# Fitting a nanobody to an Enterococcus LexA-type domain

The target, a LexA repressor DNA-binding domain-containing protein from Enterococcus, posed a problem of mixed chemistry. Its helices displayed aromatic rings among charged side chains, so a nanobody had to cover nonpolar surface without stranding charges away from water. All structures and binding effects described here were computed, and however plausible, none was measured.

Target sequence: MPRKDRILLFIDEYMQAQGCAPTIREICANEEIKTTSLVYRHLLRLEKRGLIYRAYRFKSRSVRFTDEGKVYVKALRQALLADEKQTHANEE

Starting nanobody: QLQLVESGGGLVQAGGSMRLSCAASRNMGKDIVGWHRQAPGKQRELVAKIYSGLIHYADSVKGRFTISRDNTKNTVYLQMNSLKVEDTAVYYCAAYVFDDMAYYWGQGTQVTVSS

Structure prediction before any mutation:
């Protein structure tokens, strides 16, 4: 799974579980990335694609999904569930 | 703070199965919890991790290993099937605690796969 897709899934799951957006440092922890600058660049690319935006400049926990981003991440989760069913269906 | 104790390691023949357990000193439901391994002369690598409903496996173990969590027992499991000699390593339980911004590690358990 591409890192950008894991980041989106993590943000979505974190919001559901914790009731707020993750910090960049928390995304680093999930991705096992040592520097916040790398995660920040991934978030800029996702924002440029129109999947996320920042509700507050220079504030932590500011990442939000766009409407397109919500549709995209739902499709990612559906594809992940379908892949898991295919893997189990091929087992004896 | 958070204490992790691994168990279940040992010697197993190639093609065999083994289950590792990681007991925690408190509930881990809000943490990123996983298994890492370190083979002799190699760097420690991620094997599997779980956060809420999200699970990730290293490519080398996908389809063979299963991570699971029982929050009522404060325990995370790694079911290892179809074991290969290359799976021989010390396996570590690890948790990242968001409030502490820190990883906590167990002492590790040896898994040895013989041909």
């Amino acid at each position: 799974m591409p890192r950008k897709d894991r980041i989106l899934l993590f943000i979505d799951e974190y919001m559901q579980a914790q009731g707020c957006a993750p910090t960049i440092r928390e995304i680093c922890a999930n991705e096992e990335i040592k520097t916040t600058s790398l995660v920040y660049r991934h978030l800029l690319r996702l924002e440029k694609r129109g999947l996320i935006y920042r509700a507050y400049r220079f504030k932590s926990r500011s990442v939000r999904f766009t409407d397109e981003g919500k549709v995209y991440v739902k499709a990612l989760r559906q594809a992940l569930l379908a892949d898991e069913k295919q893997t189990h269906a091929n087992e004896e | 703070q958070l204490q992790l104790v691994e168990s279940g390691g040992g010697l197993v023949q190639a093609g065999g199965s083994m289950r590792l357990s990681c007991a925690a000193s408190r509930n881990m439901g809000k943490d990123i919890v996983g298994w890492h391994r370190q083979a002799p002369g190699k760097q420690r690598e991620l094997v599997a991790k779980i956060y809420s409903g999200l699970i990730h496996y290293a490519d080398s173990v996908k389809g063979r290993f299963t991570i699971s969590r029982d929050n009522t027992k404060n325990t995370v499991y790694l079911q290892m099937n179809s074991l290969k000699v290359e799976d021989t390593a010390v396996y570590y339980c690890a948790a990242y605690v968001f409030d502490d911004m820190a990883y906590y590690w167990g002492q590790g358990t040896q898994v040895t796969v013989s041909s």

Residues were numbered sequentially along each chain, not by an antibody scheme. Each mutant was made from the parent sequence, the best nanobody up to that point.

## 1. Tyr96 to Val

Changing Tyr96 to Val in CDR3 was predicted to weaken binding. The tyrosine had rested against target Ala29, which the shorter valine may have struggled to reach. The mutant had no reliable pose and was set aside.

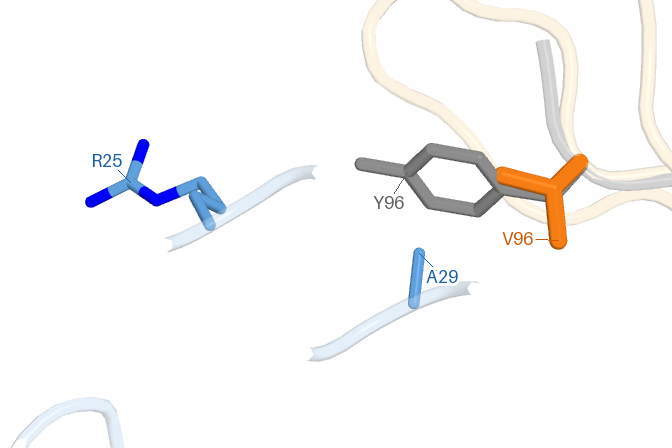
Tyr96 to Val overlaid near target Arg25 and Ala29, with the old side chain gray, the new one orange and target residues blue. Dashes in these pictures mark polar contacts in a single prediction; some don't hold up in repeat predictions, and the text doesn't count them.

## 2. Phe98 to Arg

Phe98 to Arg, also in CDR3, was predicted to destabilize the complex severely. The ring had lain against target Phe10, Tyr14 and Glu26. No dependable pose emerged for the mutant, but placing a charge among aromatic rings probably cost more than pairing with the glutamate could repay.

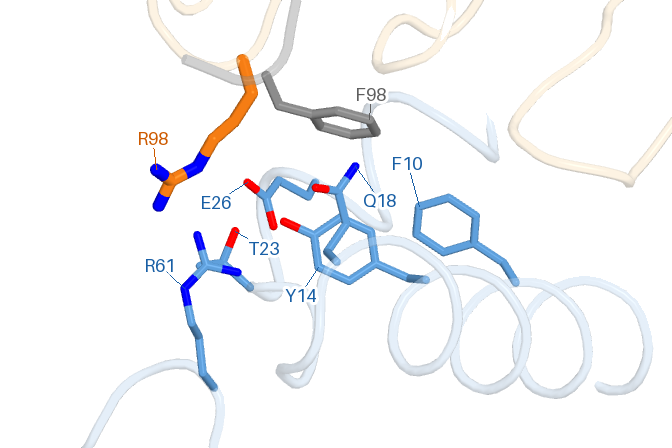
Phe98 to Arg overlaid near target Phe10, Tyr14 and Glu26.

## 3. Leu54 to Phe, Phe98 to Tyr, Tyr103 to Asn

Together, Leu54 to Phe, Phe98 to Tyr and Tyr103 to Asn gave a far poorer predicted binder. In the parent, CDR2's Leu54 touched target Leu9 and Glu13, Phe98 covered the aromatic patch, and CDR3's Tyr103 hydrogen-bonded to the backbone of target Ala29. With three changes and an uncertain pose, no single mutation could be blamed.

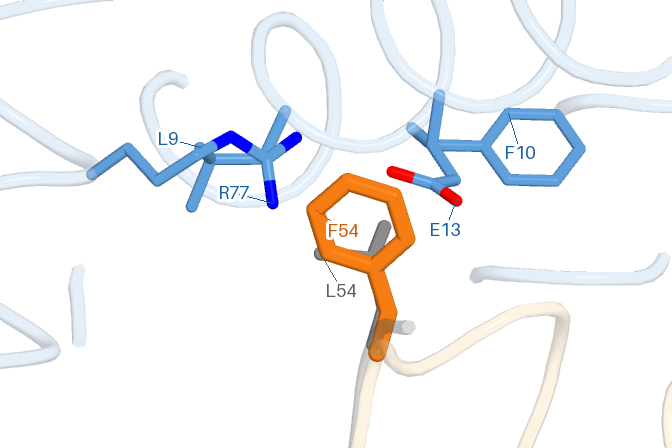
Leu54 to Phe overlaid near target Leu9, Phe10 and Glu13.

## 4. Phe98 to Tyr

With Phe98 to Tyr alone, the nanobody was predicted to bind far worse. It could not be placed reliably, although only a hydroxyl had been added. The site formed by target Phe10, Tyr14 and Glu26 perhaps lacked room or a partner for that group. This mutation could have sufficed to explain the preceding result.

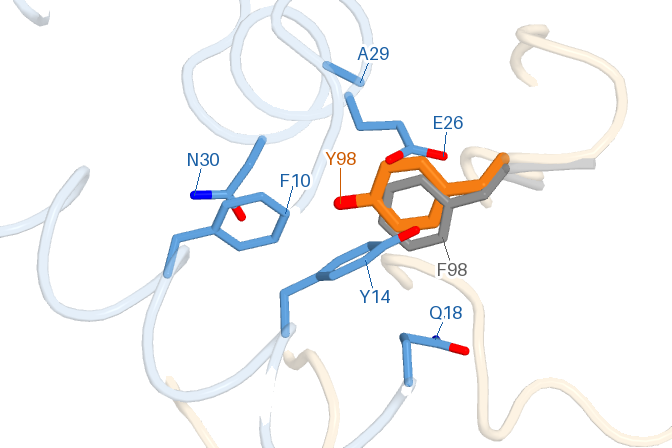
Phe98 to Tyr overlaid near target Phe10, Tyr14 and Glu26.

## 5. Tyr51 to Arg

In CDR2, Tyr51 to Arg was predicted to be strongly deleterious. The tyrosine had covered target Phe10, Glu13 and Tyr14 and hydrogen-bonded to target Gln18. The mutant's pose was unresolved, but the result suggested that ring packing mattered more here than a charge complementary to the glutamate.

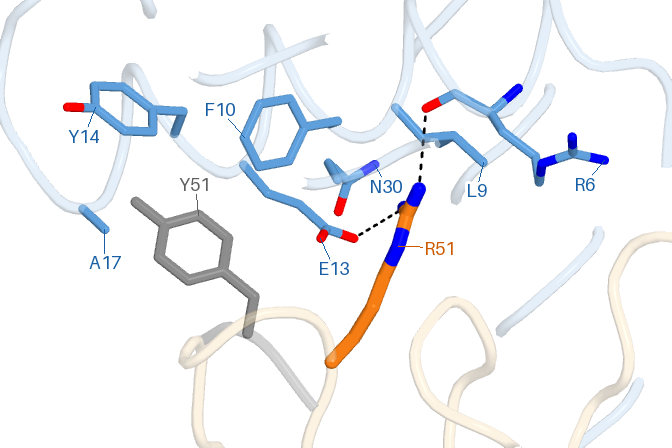
Tyr51 to Arg beside target Phe10, Glu13 and Tyr14.

## 6. Met101 to Asp

Met101 to Asp in CDR3 was predicted to stabilize the complex. Methionine had merely leaned on target Arg25, whereas aspartate formed a salt bridge with it. Matching that positive charge was the likely benefit, and Asp101 entered the parent sequence.

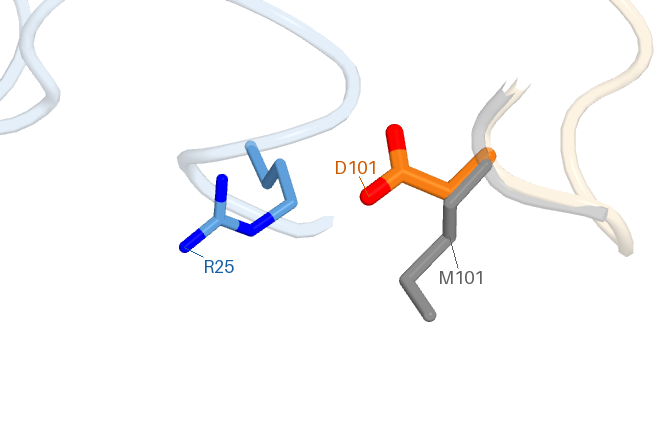
Met101 to Asp beside target Arg25.

## 7. Phe98 to Glu

Phe98 to Glu was predicted to weaken binding greatly. No trustworthy pose remained. Glutamate presumably gave up the ring's contacts with target Phe10 and Tyr14 while bringing a like charge toward target Glu26.

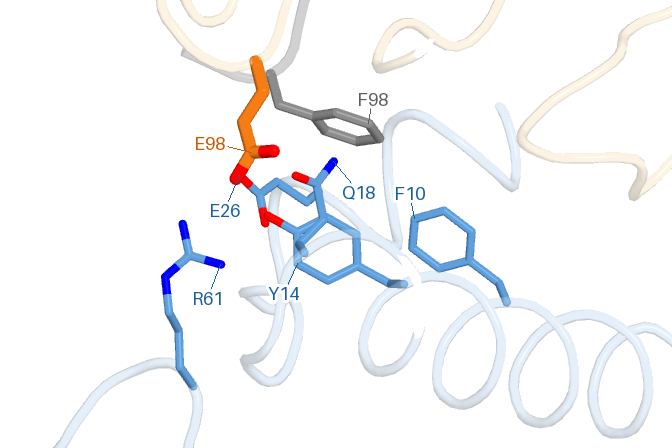
Phe98 to Glu overlaid near target Phe10, Tyr14 and Glu26.

## 8. Tyr103 to Trp

Tyr103 to Trp produced a better predicted binder. In the current parent, the tyrosine only grazed target Ala29 and Glu32, while the larger indole settled against the alanine. Elsewhere, binder His36 gained packing with target Glu32, and binder Lys49 added a hydrogen bond to target Asn30. The broader ring may have seated this edge more snugly, and Trp103 was carried forward.

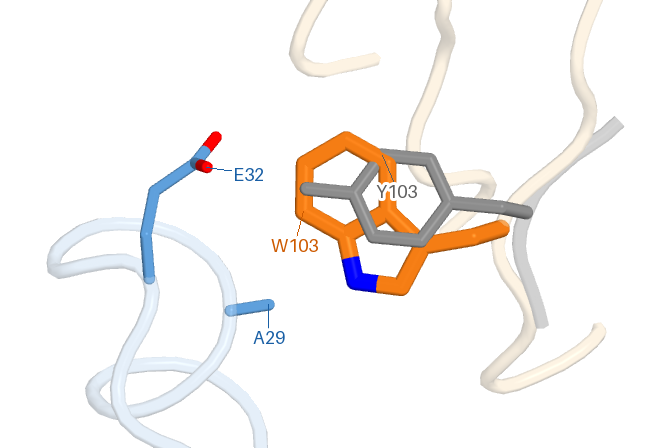
Tyr103 to Trp beside target Ala29 and Glu32.

## 9. Lys49 to Thr, Tyr51 to Glu, Trp103 to Tyr

Combining Lys49 to Thr, Tyr51 to Glu and Trp103 to Tyr was predicted to be highly deleterious. The mutant, whose placement was uncertain, lacked the CDR2 lysine that had hydrogen-bonded to target Asn30, the ring against target Phe10 and Tyr14, and the indole against target Ala29. Any of these losses could have contributed.

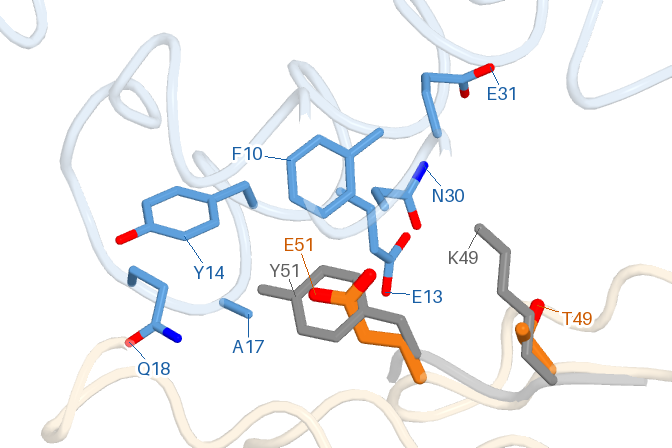
Tyr51 to Glu and Lys49 to Thr overlaid near target Phe10, Glu13, Tyr14 and Asn30.

## 10. Ile32 to Asn

The CDR1 mutant Ile32 to Asn was predicted to bind much worse. Isoleucine had pressed against target Asn30, and its polar replacement yielded no convincing pose. Even beside a polar target residue, this position apparently needed nonpolar bulk.

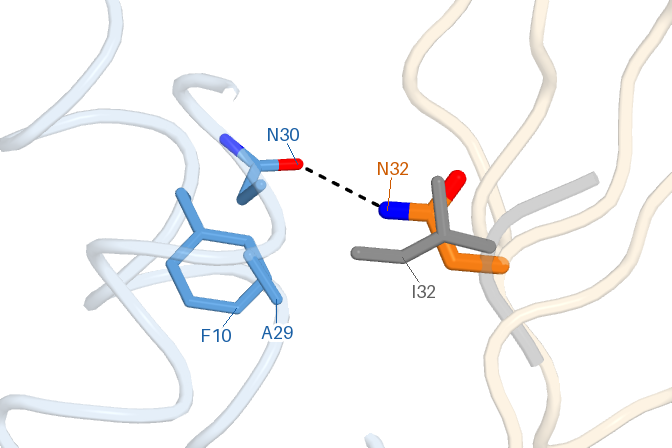
Ile32 to Asn beside target Phe10, Ala29 and Asn30.

## 11. Tyr96 to Gly

Tyr96 to Gly was predicted to destabilize the complex greatly. Glycine left no side chain to meet target Ala29 and may also have loosened CDR3, though no reliable pose was available to show this. The penalty exceeded valine's, consistent with a need for bulk.

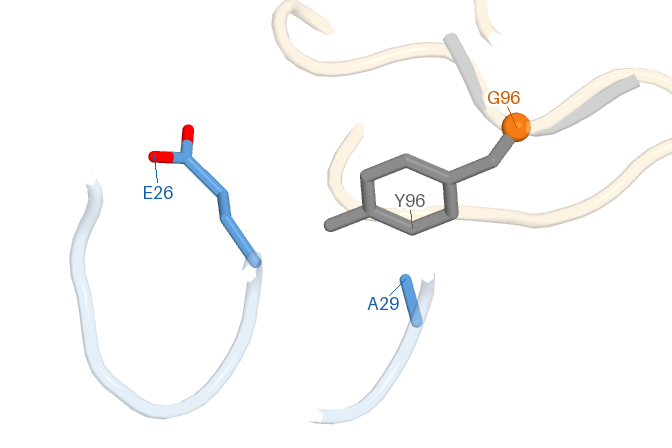
Tyr96 to Gly overlaid near target Glu26 and Ala29.

## 12. Lys49 to Asn, Ser52 to Lys, Asp101 to Gln

Lys49 to Asn, Ser52 to Lys and Asp101 to Gln made a much poorer predicted binder. The original residues had supplied, respectively, hydrogen bonds to target Asn30, a hydrogen bond to target Glu13 and the salt bridge to target Arg25. Disturbing these pairings was the probable cause, but the pose was indeterminate and their shares were inseparable.

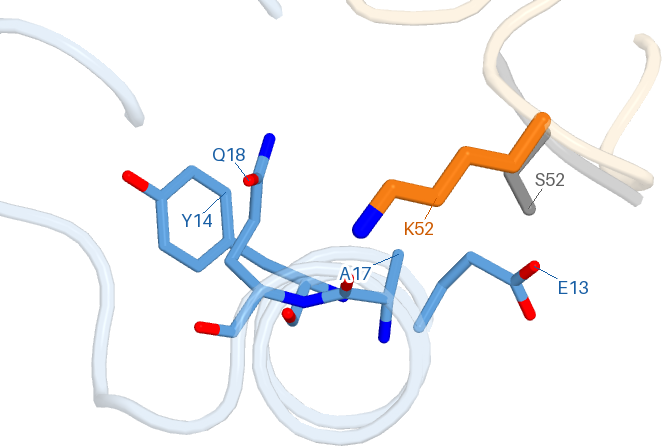
Ser52 to Lys overlaid near target Glu13, Tyr14, Ala17 and Gln18.

## 13. Leu54 to Ile

Leu54 to Ile was predicted to weaken binding sharply. Isoleucine kept the contacts with target Leu9 and Glu13 and also reached target Leu80, while binder Trp103 gained contact with target Glu32. These contacts did not explain the loss, and leucine stayed.

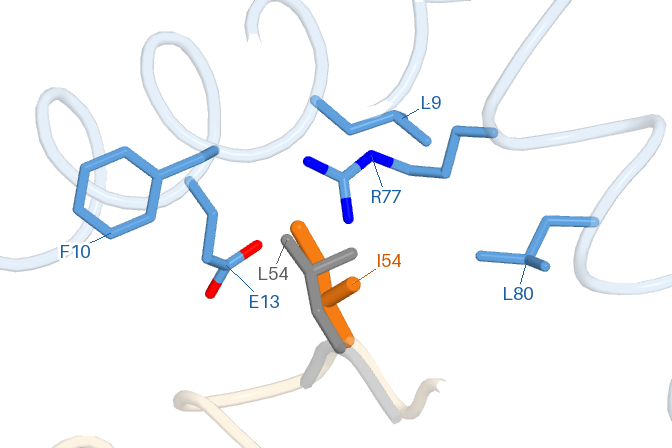
Leu54 to Ile beside target Leu9, Glu13 and Leu80.

## 14. Tyr51 to Phe, His56 to Thr, Asp99 to Pro

The combination of Tyr51 to Phe, His56 to Thr and Asp99 to Pro was predicted to be roughly neutral. Phenylalanine preserved the packing against target Phe10, Glu13 and Tyr14, suggesting that the hydroxyl was dispensable. In CDR2, Thr56 only brushed target Arg6, where histidine had rested, and CDR3 position 99 made no lasting contact in either form. Binder Trp103 shifted from target Ala29 to Glu32. The parent sequence was retained.

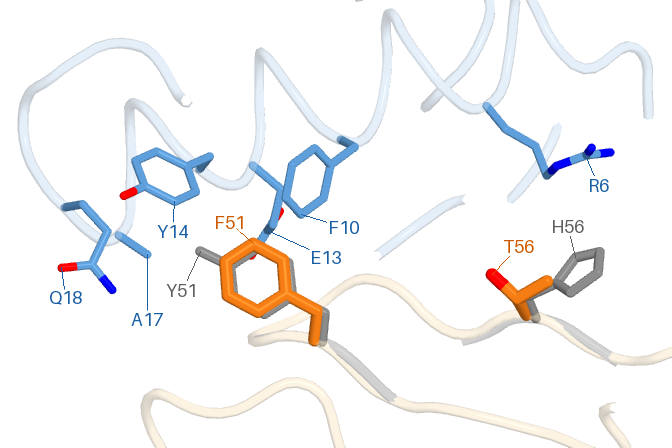
Tyr51 to Phe and His56 to Thr beside target Arg6, Phe10, Glu13 and Tyr14.

## 15. Met28 to Val, Tyr51 to Phe, His56 to Thr

Met28 to Val, Tyr51 to Phe and His56 to Thr were together predicted to strengthen binding. Phe51 again kept the ring's contacts, Thr56 lost touch with target Arg6, and CDR1 position 28 had no steady contact before or after. Binder Trp103 now met both target Ala29 and Glu32, and framework Thr66 gained a hydrogen bond to target Glu91.

This mutant differed from the previous one only at positions 28 and 99, so its advantage was probably indirect, arising from Val28, from keeping Asp99, or both. It became the parent sequence.

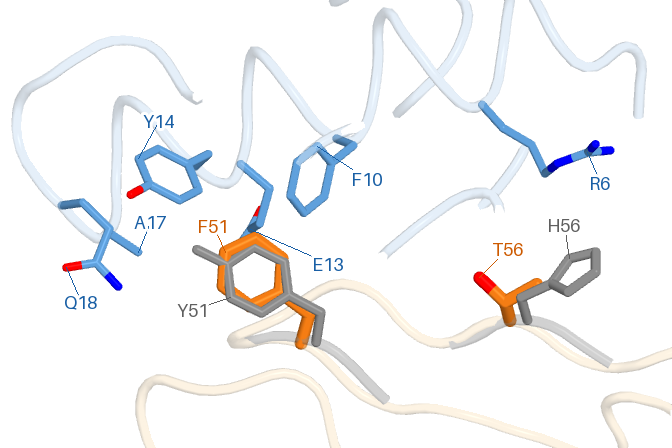
Tyr51 to Phe and His56 to Thr beside target Arg6, Phe10, Glu13 and Tyr14.

## 16. Leu54 to Arg

With Leu54 to Arg, the nanobody was predicted to bind far worse. Arginine formed a salt bridge with target Glu13 but abandoned target Leu9 and approached the like charge of target Arg77. Binder Ser52 and the Gly53 backbone also lost their hydrogen bonds to that glutamate. The new ion pair seemingly displaced a better arrangement.

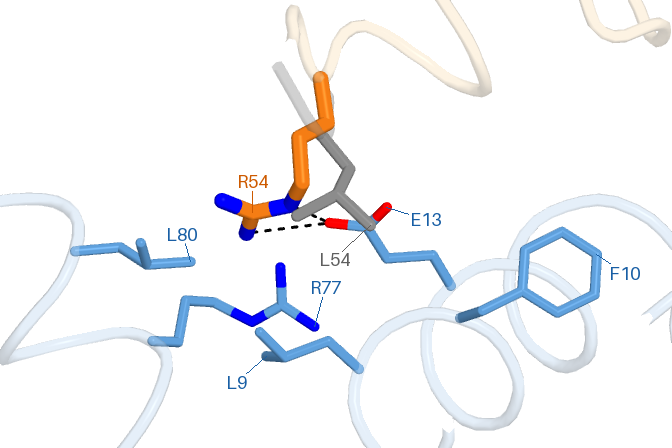
Leu54 to Arg beside target Leu9, Glu13 and Arg77.

## 17. Phe51 to Leu, Ser52 to Arg, Ile55 to Leu

The CDR2 mutations Phe51 to Leu, Ser52 to Arg and Ile55 to Leu were jointly predicted to be deleterious. Leu51 kept contact with target Phe10 and Glu13 but lost Tyr14. Arg52 replaced serine's hydrogen bond to target Glu13 with a salt bridge, hydrogen-bonded to target Gln16 and touched Ala17, while Leu55 sat more firmly against target Glu84. Losing the ring may have outweighed these gains, though the mutations were not tested separately.

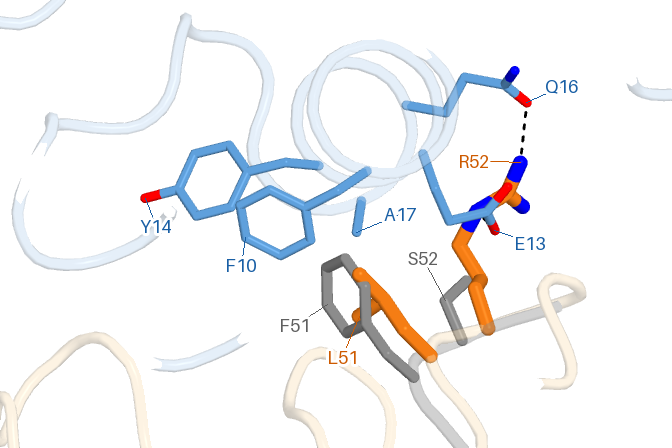
Ser52 to Arg and Phe51 to Leu beside target Phe10, Glu13, Tyr14 and Gln16.

## The final design and the target's preferences

Mutant 15 was the best overall and a far better predicted binder than the start. It carried Met28 to Val, Tyr51 to Phe, His56 to Thr, Met101 to Asp and Tyr103 to Trp.

Final sequence: QLQLVESGGGLVQAGGSMRLSCAASRNVGKDIVGWHRQAPGKQRELVAKIFSGLITYADSVKGRFTISRDNTKNTVYLQMNSLKVEDTAVYYCAAYVFDDDAWYWGQGTQVTVSS

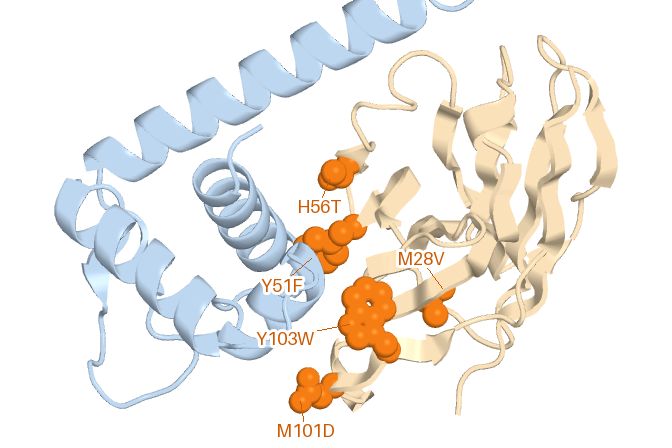
The final complex, with the target pale blue, the binder pale orange and side chains that differ from the start as orange spheres.

The predictions favored binder rings over target Phe10 and Tyr14: phenylalanine at 98, and phenylalanine or tyrosine at 51. Around these, they favored Leu54 against target Leu9, Ile32 against target Asn30, and the large rings of Tyr96 and Trp103 against target Ala29. An acid at 101 suited target Arg25. The best model also kept hydrogen bonds from binder Ser52 and Gly53 to target Glu13, from Lys49 to target Asn30, and from His36 to target Glu32, although none of these binder residues was mutated alone.

The predictions disfavored charges at binder positions 51, 54 and 98, smaller side chains at 96, and asparagine at 32. They also argued against two seemingly conservative changes, tyrosine at 98 and isoleucine at 54.